Engineer: The target is a bacterial DUF302 domain-containing protein.

Target sequence: MMIKKKSRFDVGATLDRLETILKEKGIKPIARVDHAEAAKSVGMELRPTQVLFFGNPKLGTPLMQRDQMAGLDLPMRVLAWEAEDGSTWLGYHSPQSIVDGLNLQDVTDISNMMTTALDALTENAIKE

Starting minibinder: ESFLEKLLEKAKGNDDATKAVMQMFFELYLMPDPDDNKKIRKEIVKVLKKYVKEAKKAGNENSSSMQMAILIIDFLEN

Here is the predicted structure of the unmutated complex.
Amino acid sequence: MMIKKKSRFDVGATLDRLETILKEKGIKPIARVDHAEAAKSVGMELRPTQVLFFGNPKLGTPLMQRDQMAGLDLPMRVLAWEAEDGSTWLGYHSPQSIVDGLNLQDVTDISNMMTTALDALTENAIKE
Amino acid sequence: ESFLEKLLEKAKGNDDATKAVMQMFFELYLMPDPDDNKKIRKEIVKVLKKYVKEAKKAGNENSSSMQMAILIIDFLEN
Repeated sequence: MMIKKKSRFDVGATLDRLETILKEKGIKPIARVDHAEAAKSVGMELRPTQVLFFGNPKLGTPLMQRDQMAGLDLPMRVLAWEAEDGSTWLGYHSPQSIVDGLNLQDVTDISNMMTTALDALTENAIKE
Repeated sequence: ESFLEKLLEKAKGNDDATKAVMQMFFELYLMPDPDDNKKIRKEIVKVLKKYVKEAKKAGNENSSSMQMAILIIDFLEN
């Protein structure tokens, strides 16, 4: 299940703000991919589209200890894009999707904490 | 005794209530108030470390509230 939120900022600014907030909370940004720039490099058009990867191994490792296949969906990532109408959005898959997809056991507290953090950090990134 | 410490003390003995208080601490840390984040971060860590120490002495080191406290401490300290 993908959670989507409308941002008051453009794609680059939305993820710049998220990256700043992550660093302030001690969550390391790992990688950022600009799909529109990649498209441009091969002569193709794509509206602004970027993804930010970030994580903390202290949160992700317990999930992978339950099932290493959880590592396919970690680190967490947030996509930001410009819709056809010019509005900017961000979205991410809920951590519960990883838990449900692999039938992970005894991780409800971890999943709830990851869900809370993603919600709060992305809300901060899309507001003033 | 801080307000955060008083809240956690009221919930002790009930694992679900204790975890609810710890969830509130985590949400408080995440609030967009960057000028106070360092102070709140340190206070939460201090209170949770005291909880962990006391729970170990009481033989509750395998409780889910102990696991949650450790997870929050680890998140806040990186």

Analyst: All structures and binding effects here are computed, not measured.

Engineer: Is the binder predicted to bind better with its phenylalanine 3 mutated to glutamate?

Analyst: No, far worse. Binder Phe3, in helix 1, has no lasting target contact, yet the candidate cannot be placed reliably. Perhaps swapping a ring for a charge disturbs the binder's fold.

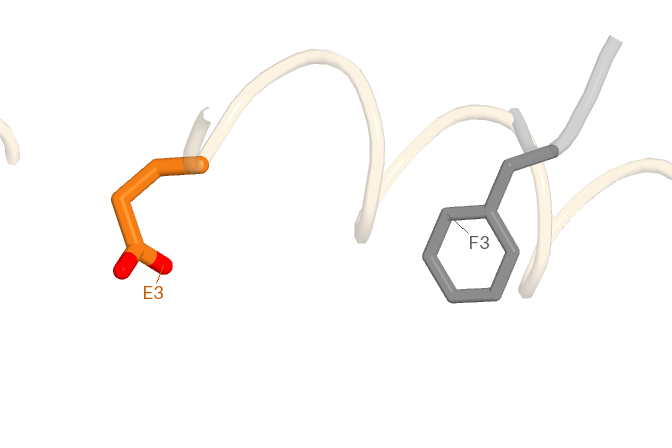
Phenylalanine 3 to glutamate, overlaid on the parent's pose, with the old side chain gray, the new orange and no target residue (blue elsewhere) nearby. In every panel, a dashed line is a polar contact in that particular model; some don't hold up in repeat predictions, and the text doesn't count them.

Engineer: Do lysine 19 to arginine, leucine 30 to arginine and proline 34 to valine strengthen its hold?

Analyst: No, predicted binding gets far weaker, and docking becomes uncertain. In the parent sequence, Lys19 pairs with target Asp109, Pro34 makes no regular contact, and Leu30 covers target Thr116, Ala117 and Ala120. Arginine may suit that largely nonpolar patch poorly, but no mutation is isolated.

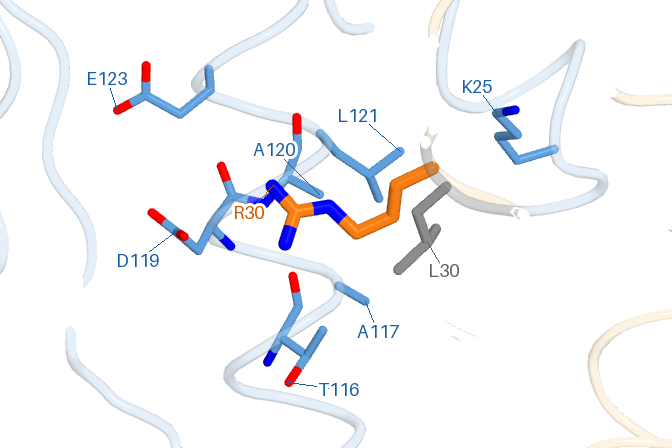
Leucine 30 to arginine, overlaid on the parent's pose, near target Thr116, Ala117 and Ala120.

Engineer: Is glutamine 67 to lysine favourable or unfavourable?

Analyst: Neither; it looks neutral in the prediction. Neither side chain engages the target consistently from this helix 4 position.

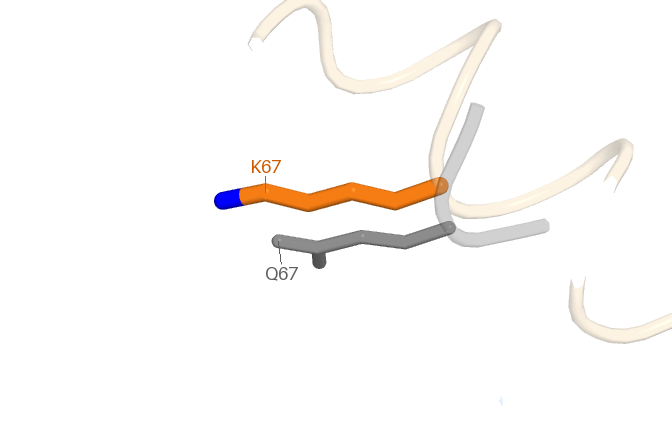
Glutamine 67 to lysine, with no target residue nearby.

Engineer: Does it bind better with serine 64 to arginine?

Analyst: No, predicted binding is about the same. Binder Ser64 grazes target Asp109, whereas arginine forms a salt bridge with target Asp106, and binder Asp74 gains one with target Lys58. Competition from water may make these pairs worth little.

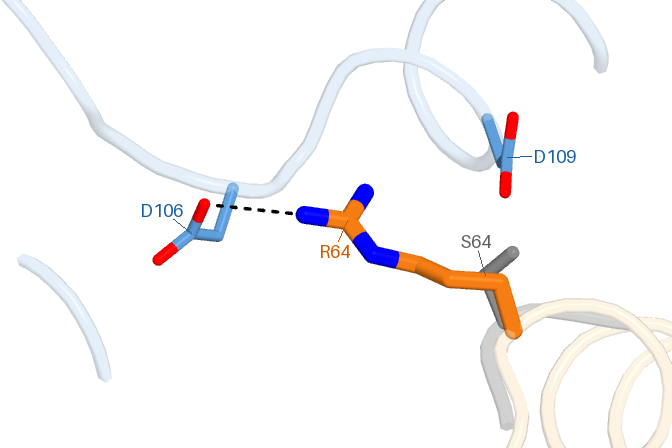
Serine 64 to arginine, with target Asp106 and Asp109.

Engineer: Do phenylalanine 26 to tyrosine, tyrosine 29 to alanine and leucine 71 to phenylalanine strengthen binding?

Analyst: No, modelled binding weakens, with no dependable placement. The parent's Phe26 and Leu71 rest against target Met113, while its Tyr29 lies along and hydrogen-bonds to target Lys25. Disturbing either site could be responsible.

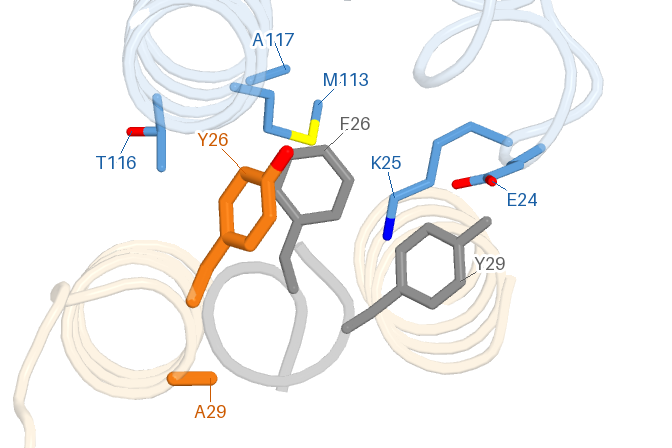
Phenylalanine 26 to tyrosine and tyrosine 29 to alanine, with target Lys25 and Met113.

Engineer: Are lysine 19 to threonine, glutamate 27 to arginine and glutamine 67 to lysine favourable or unfavourable?

Analyst: Favourable, by prediction, and this becomes the parent sequence. Binder Arg27, in helix 2, keeps glutamate's contact with target Thr116 and adds a salt bridge to target Asp119. Binder Thr19 gives up the bridge to target Asp109, which binder Lys67 only brushes, and binder Gln23 loses its hydrogen bond to target Thr116. The charge reversal plausibly helps, though its share is unknown.

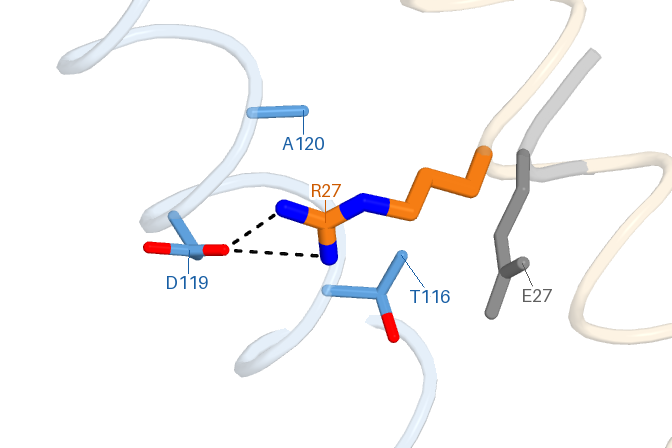
Glutamate 27 to arginine, with target Thr116, Asp119 and Ala120.

Engineer: Does it bind better with glutamine 23 to leucine?

Analyst: No, it is predicted to be far worse on this parent sequence. Binder Gln23, in helix 2, leans on target Asn112; with leucine the binder's position is unresolved. The contacts do not explain why.

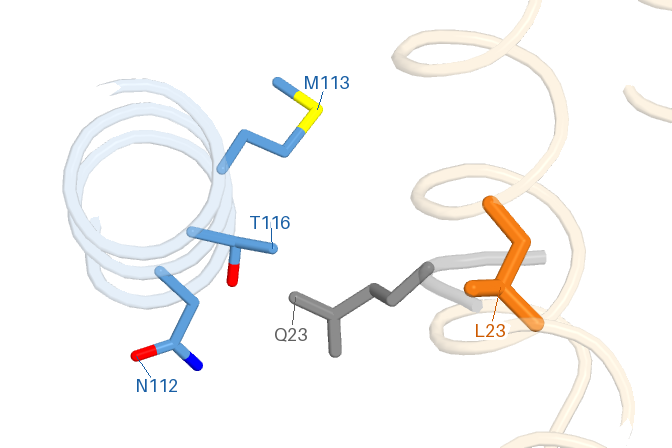
Glutamine 23 to leucine, with target Asn112, Met113 and Thr116.

Engineer: Does methionine 31 to aspartate strengthen the hold?

Analyst: No, computed binding stays roughly where it is. Binder Met31's backbone hydrogen bond to target Lys25 gives way to glancing contacts with target Lys25 and Ala120. Binder Arg27 also reaches that alanine, perhaps compensating.

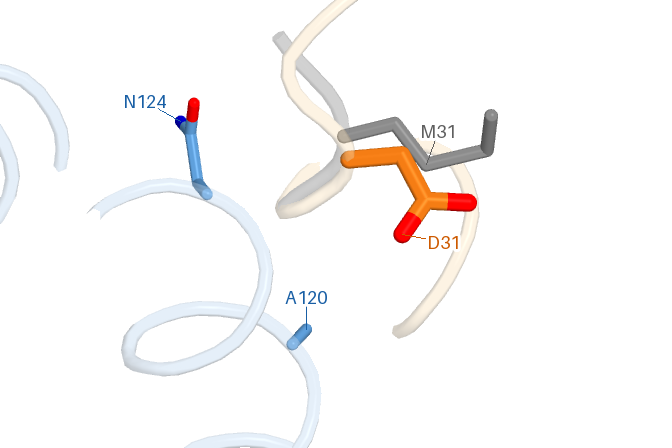
Methionine 31 to aspartate, with target Ala120 and Asn124.

Engineer: Are methionine 31 to phenylalanine and aspartate 74 to valine favourable or unfavourable?

Analyst: Unfavourable, in the prediction. Binder Phe31 keeps the backbone bond to target Lys25, and binder Val74 meets target Lys58 more closely than aspartate does, but binder Leu30 loses target Lys25. Removing a negative charge beside a lysine may contribute.

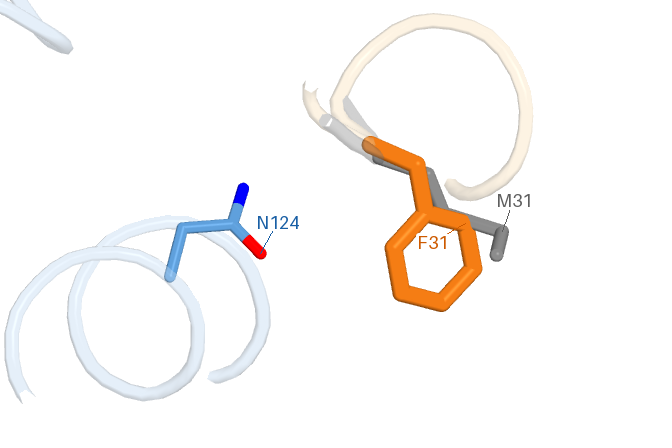
Methionine 31 to phenylalanine, with target Asn124.

Engineer: Does it bind better with proline 32 to serine?

Analyst: Yes, predicted binding is far better, making this the parent sequence. In the loop after helix 2, binder Pro32 rests on target Asn124; serine instead hydrogen-bonds to target Lys25 through both backbone and side chain. Binder Arg27 and Leu30 leave target Thr116 and gain target Ala120 and Leu121, respectively. Adding a hydroxyl and releasing proline's rigid backbone probably let this region settle better.

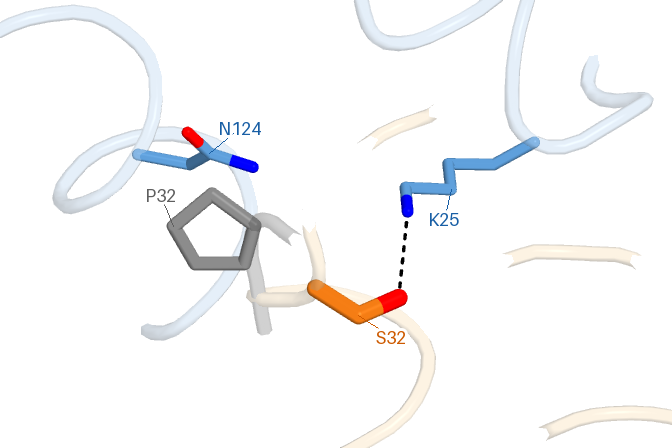
Proline 32 to serine, with target Lys25 and Asn124.

Engineer: Does arginine 27 to lysine strengthen binding?

Analyst: No, it is expected to weaken. Lysine keeps the salt bridge to target Asp119 but loses target Ala120, and binder Tyr29 drops a hydrogen bond to target Lys25. Arginine's reach and broad tip seem to matter beyond its charge.

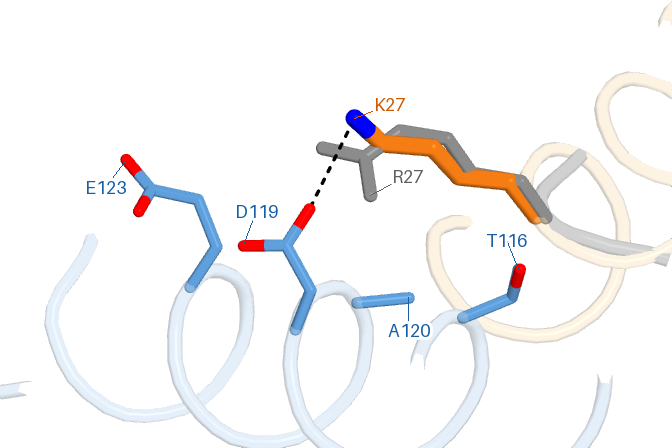
Arginine 27 to lysine, with target Asp119 and Ala120.

Engineer: Are tyrosine 29 to aspartate and leucine 30 to glutamine favourable or unfavourable?

Analyst: Strongly unfavourable, by prediction, leaving no trustworthy arrangement. The parent's Tyr29 lies along target Lys25, and its Leu30 covers target Ala117, Ala120 and Leu121. The polar replacements probably sacrifice that hydrophobic fit.

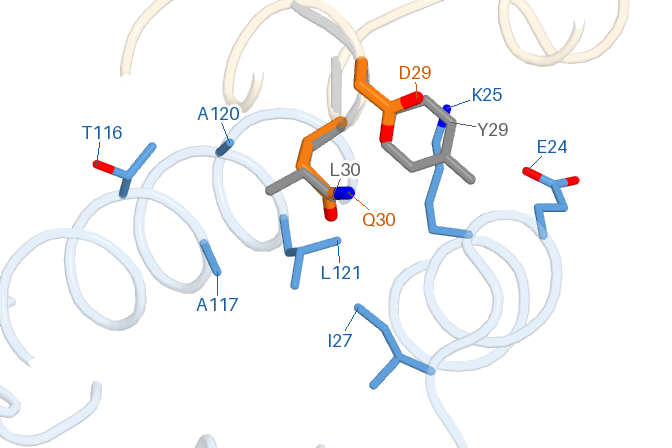
Tyrosine 29 to aspartate and leucine 30 to glutamine, overlaid on the parent's pose, near target Lys25, Ala117 and Leu121.

Engineer: Does it bind better with methionine 24 to aspartate, lysine 57 to alanine and isoleucine 72 to valine?

Analyst: No, about the same, as modelled. Binder positions 24 and 57 stay clear of regular target contact, and the smaller Val72 still reaches target Met113.

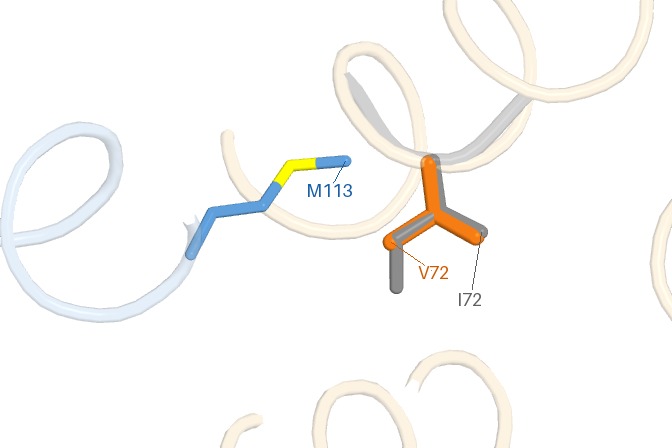
Isoleucine 72 to valine, with target Met113.

Engineer: Do methionine 68 to threonine and isoleucine 70 to methionine tighten the hold?

Analyst: No, predicted binding hardly moves. Binder position 68 trades packing against target Asp109 for a hydrogen bond to it, apparently an even exchange. Binder position 70 remains unengaged.

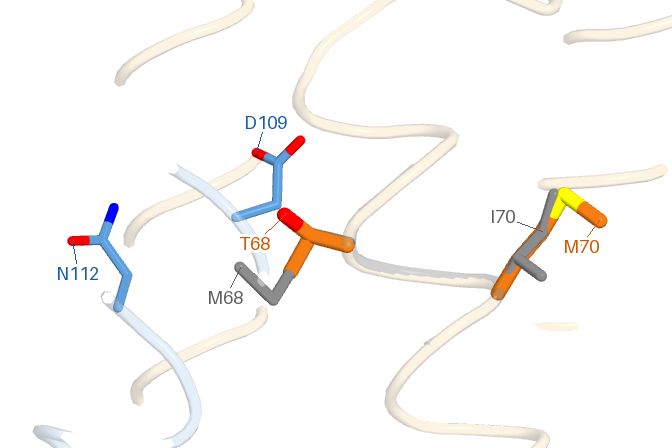
Methionine 68 to threonine and isoleucine 70 to methionine, with target Asp109 and Asn112.

Engineer: Are tyrosine 29 to tryptophan and methionine 68 to threonine favourable or unfavourable?

Analyst: Neither; the computed effect looks neutral. Binder Trp29 keeps the packing and backbone bond with target Lys25, losing the bond from tyrosine's hydroxyl. Binder Thr68 again hydrogen-bonds to target Asp109.

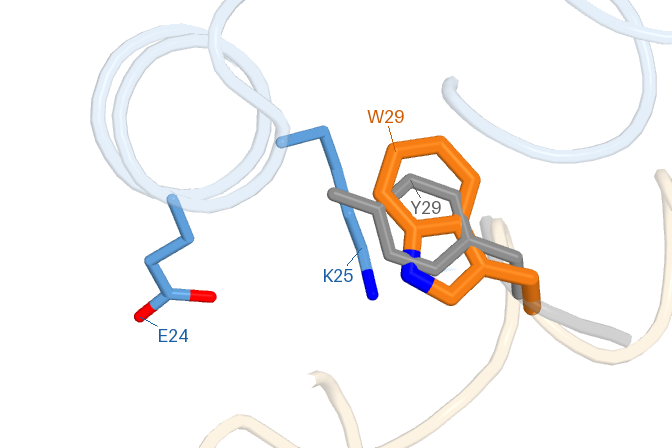
Tyrosine 29 to tryptophan, with target Glu24 and Lys25.

Engineer: Does it bind better with phenylalanine 26 to tyrosine, methionine 31 to leucine and leucine 71 to tyrosine?

Analyst: No, far worse in the prediction, with no convincing docking. The parent's Phe26 and Leu71 meet target Met113, and its Met31 lies against target Ala120, Glu123, Asn124 and Lys127. Extra bulk and hydroxyls may fit poorly around the target methionine, although any of these mutations could contribute.

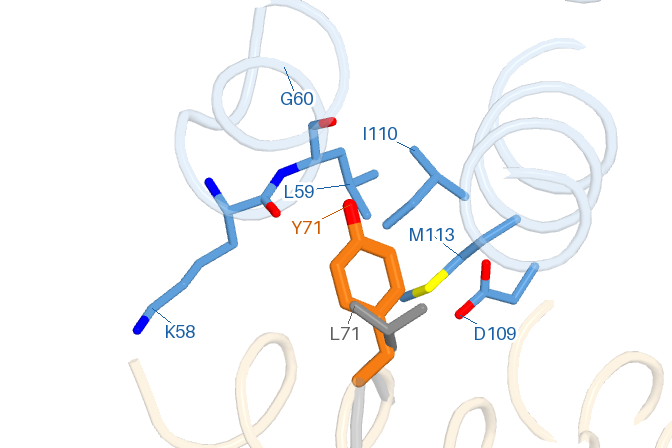
Leucine 71 to tyrosine, overlaid on the parent's pose, near target Leu59, Ile110 and Met113.

Engineer: Do glutamine 23 to leucine and tyrosine 29 to tryptophan strengthen binding?

Analyst: Yes, they strengthen predicted binding, and both enter the parent sequence. Binder Gln23 only skims target Asn112 and Thr116, whereas leucine settles against target Asn112 and Met113, plausibly extending the hydrophobic cluster. Binder Trp29 stays along target Lys25. Leucine alone fares far worse on the earlier parent, so its effect may depend on binder Ser32, Trp29 or both.

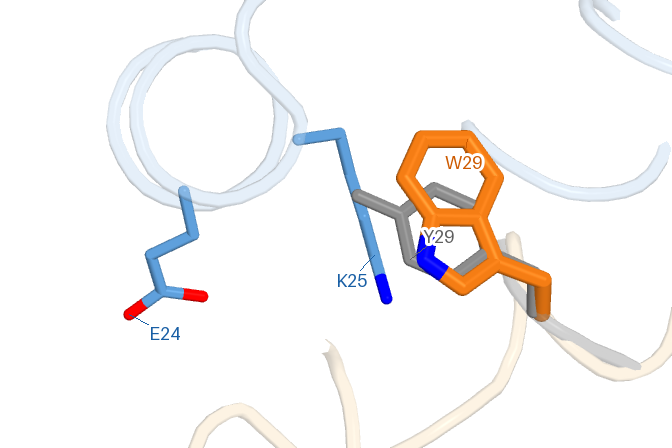
Tyrosine 29 to tryptophan, with target Glu24 and Lys25.

Engineer: Is isoleucine 72 to valine alone favourable or unfavourable?

Analyst: Neither; it is predicted to be neutral. Both side chains contact target Met113, suggesting the extra methyl group is dispensable.

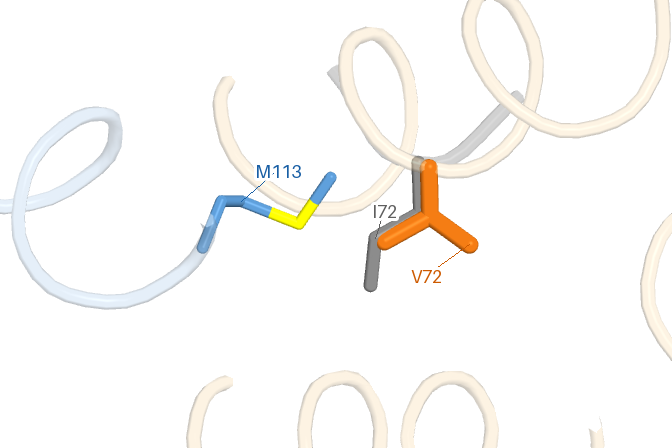
Isoleucine 72 to valine, with target Met113.

Engineer: Does it bind better with phenylalanine 26 to isoleucine and aspartate 74 to glutamate?

Analyst: No, modelled binding is about the same. Binder Ile26 keeps target Met113 but loses target Thr116 and Ala117, while either acid merely grazes target Lys58. Nonpolar cover for the methionine may matter more than a ring.

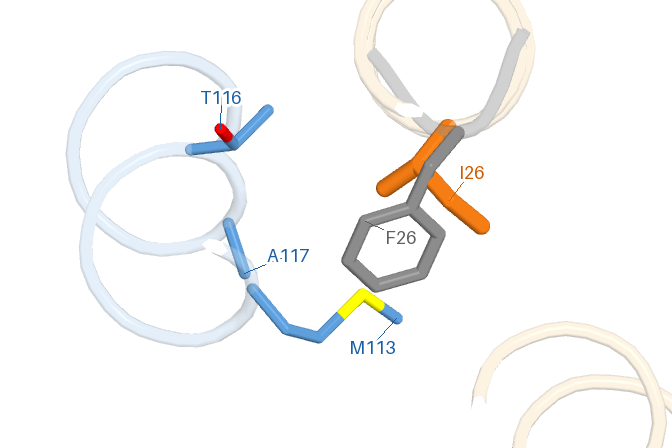
Phenylalanine 26 to isoleucine, with target Met113, Thr116 and Ala117.

Engineer: Which candidate is best overall?

Analyst: The binder carrying Thr19, Leu23, Arg27, Trp29, Ser32 and Lys67, predicted to bind far better than the start, with a confidently modelled interface.

Its sequence: ESFLEKLLEKAKGNDDATTAVMLMFFRLWLMSDPDDNKKIRKEIVKVLKKYVKEAKKAGNENSSSMKMAILIIDFLEN

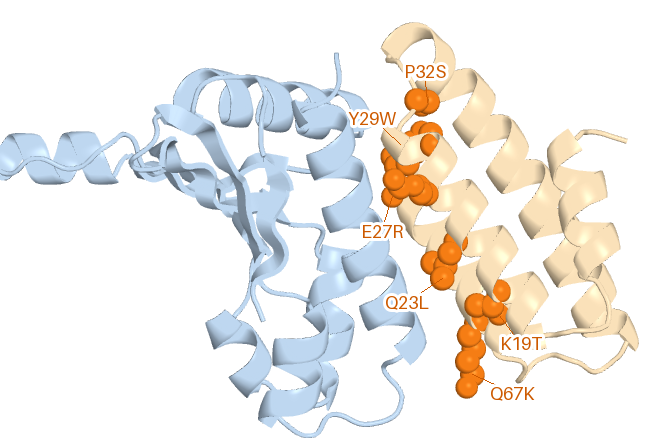
The final complex, with the target pale blue, the binder pale orange and side chains changed from the start as orange spheres.

Engineer: What does this target want from a binder?

Analyst: The predictions favour nonpolar side chains around target Met113, from binder positions 26, 71, 72 and 75, joined by Leu23 when Ser32 and Trp29 are present. They favour binder Leu30 over target Ala117, Ala120 and Leu121, and arginine rather than lysine at binder position 27, opposite target Asp119. Beside target Lys25, they favour an aromatic ring at binder position 29 and a hydrogen-bonding serine at 32, the clearest single gain.

They argue against replacing binder Phe3 with glutamate and, from combined mutations only, against polar residues at binder position 30, small ones at 29, tyrosine at 26 and aromatic rings at 71. Extra salt bridges to target Asp106 and Lys58 bring no clear predicted benefit.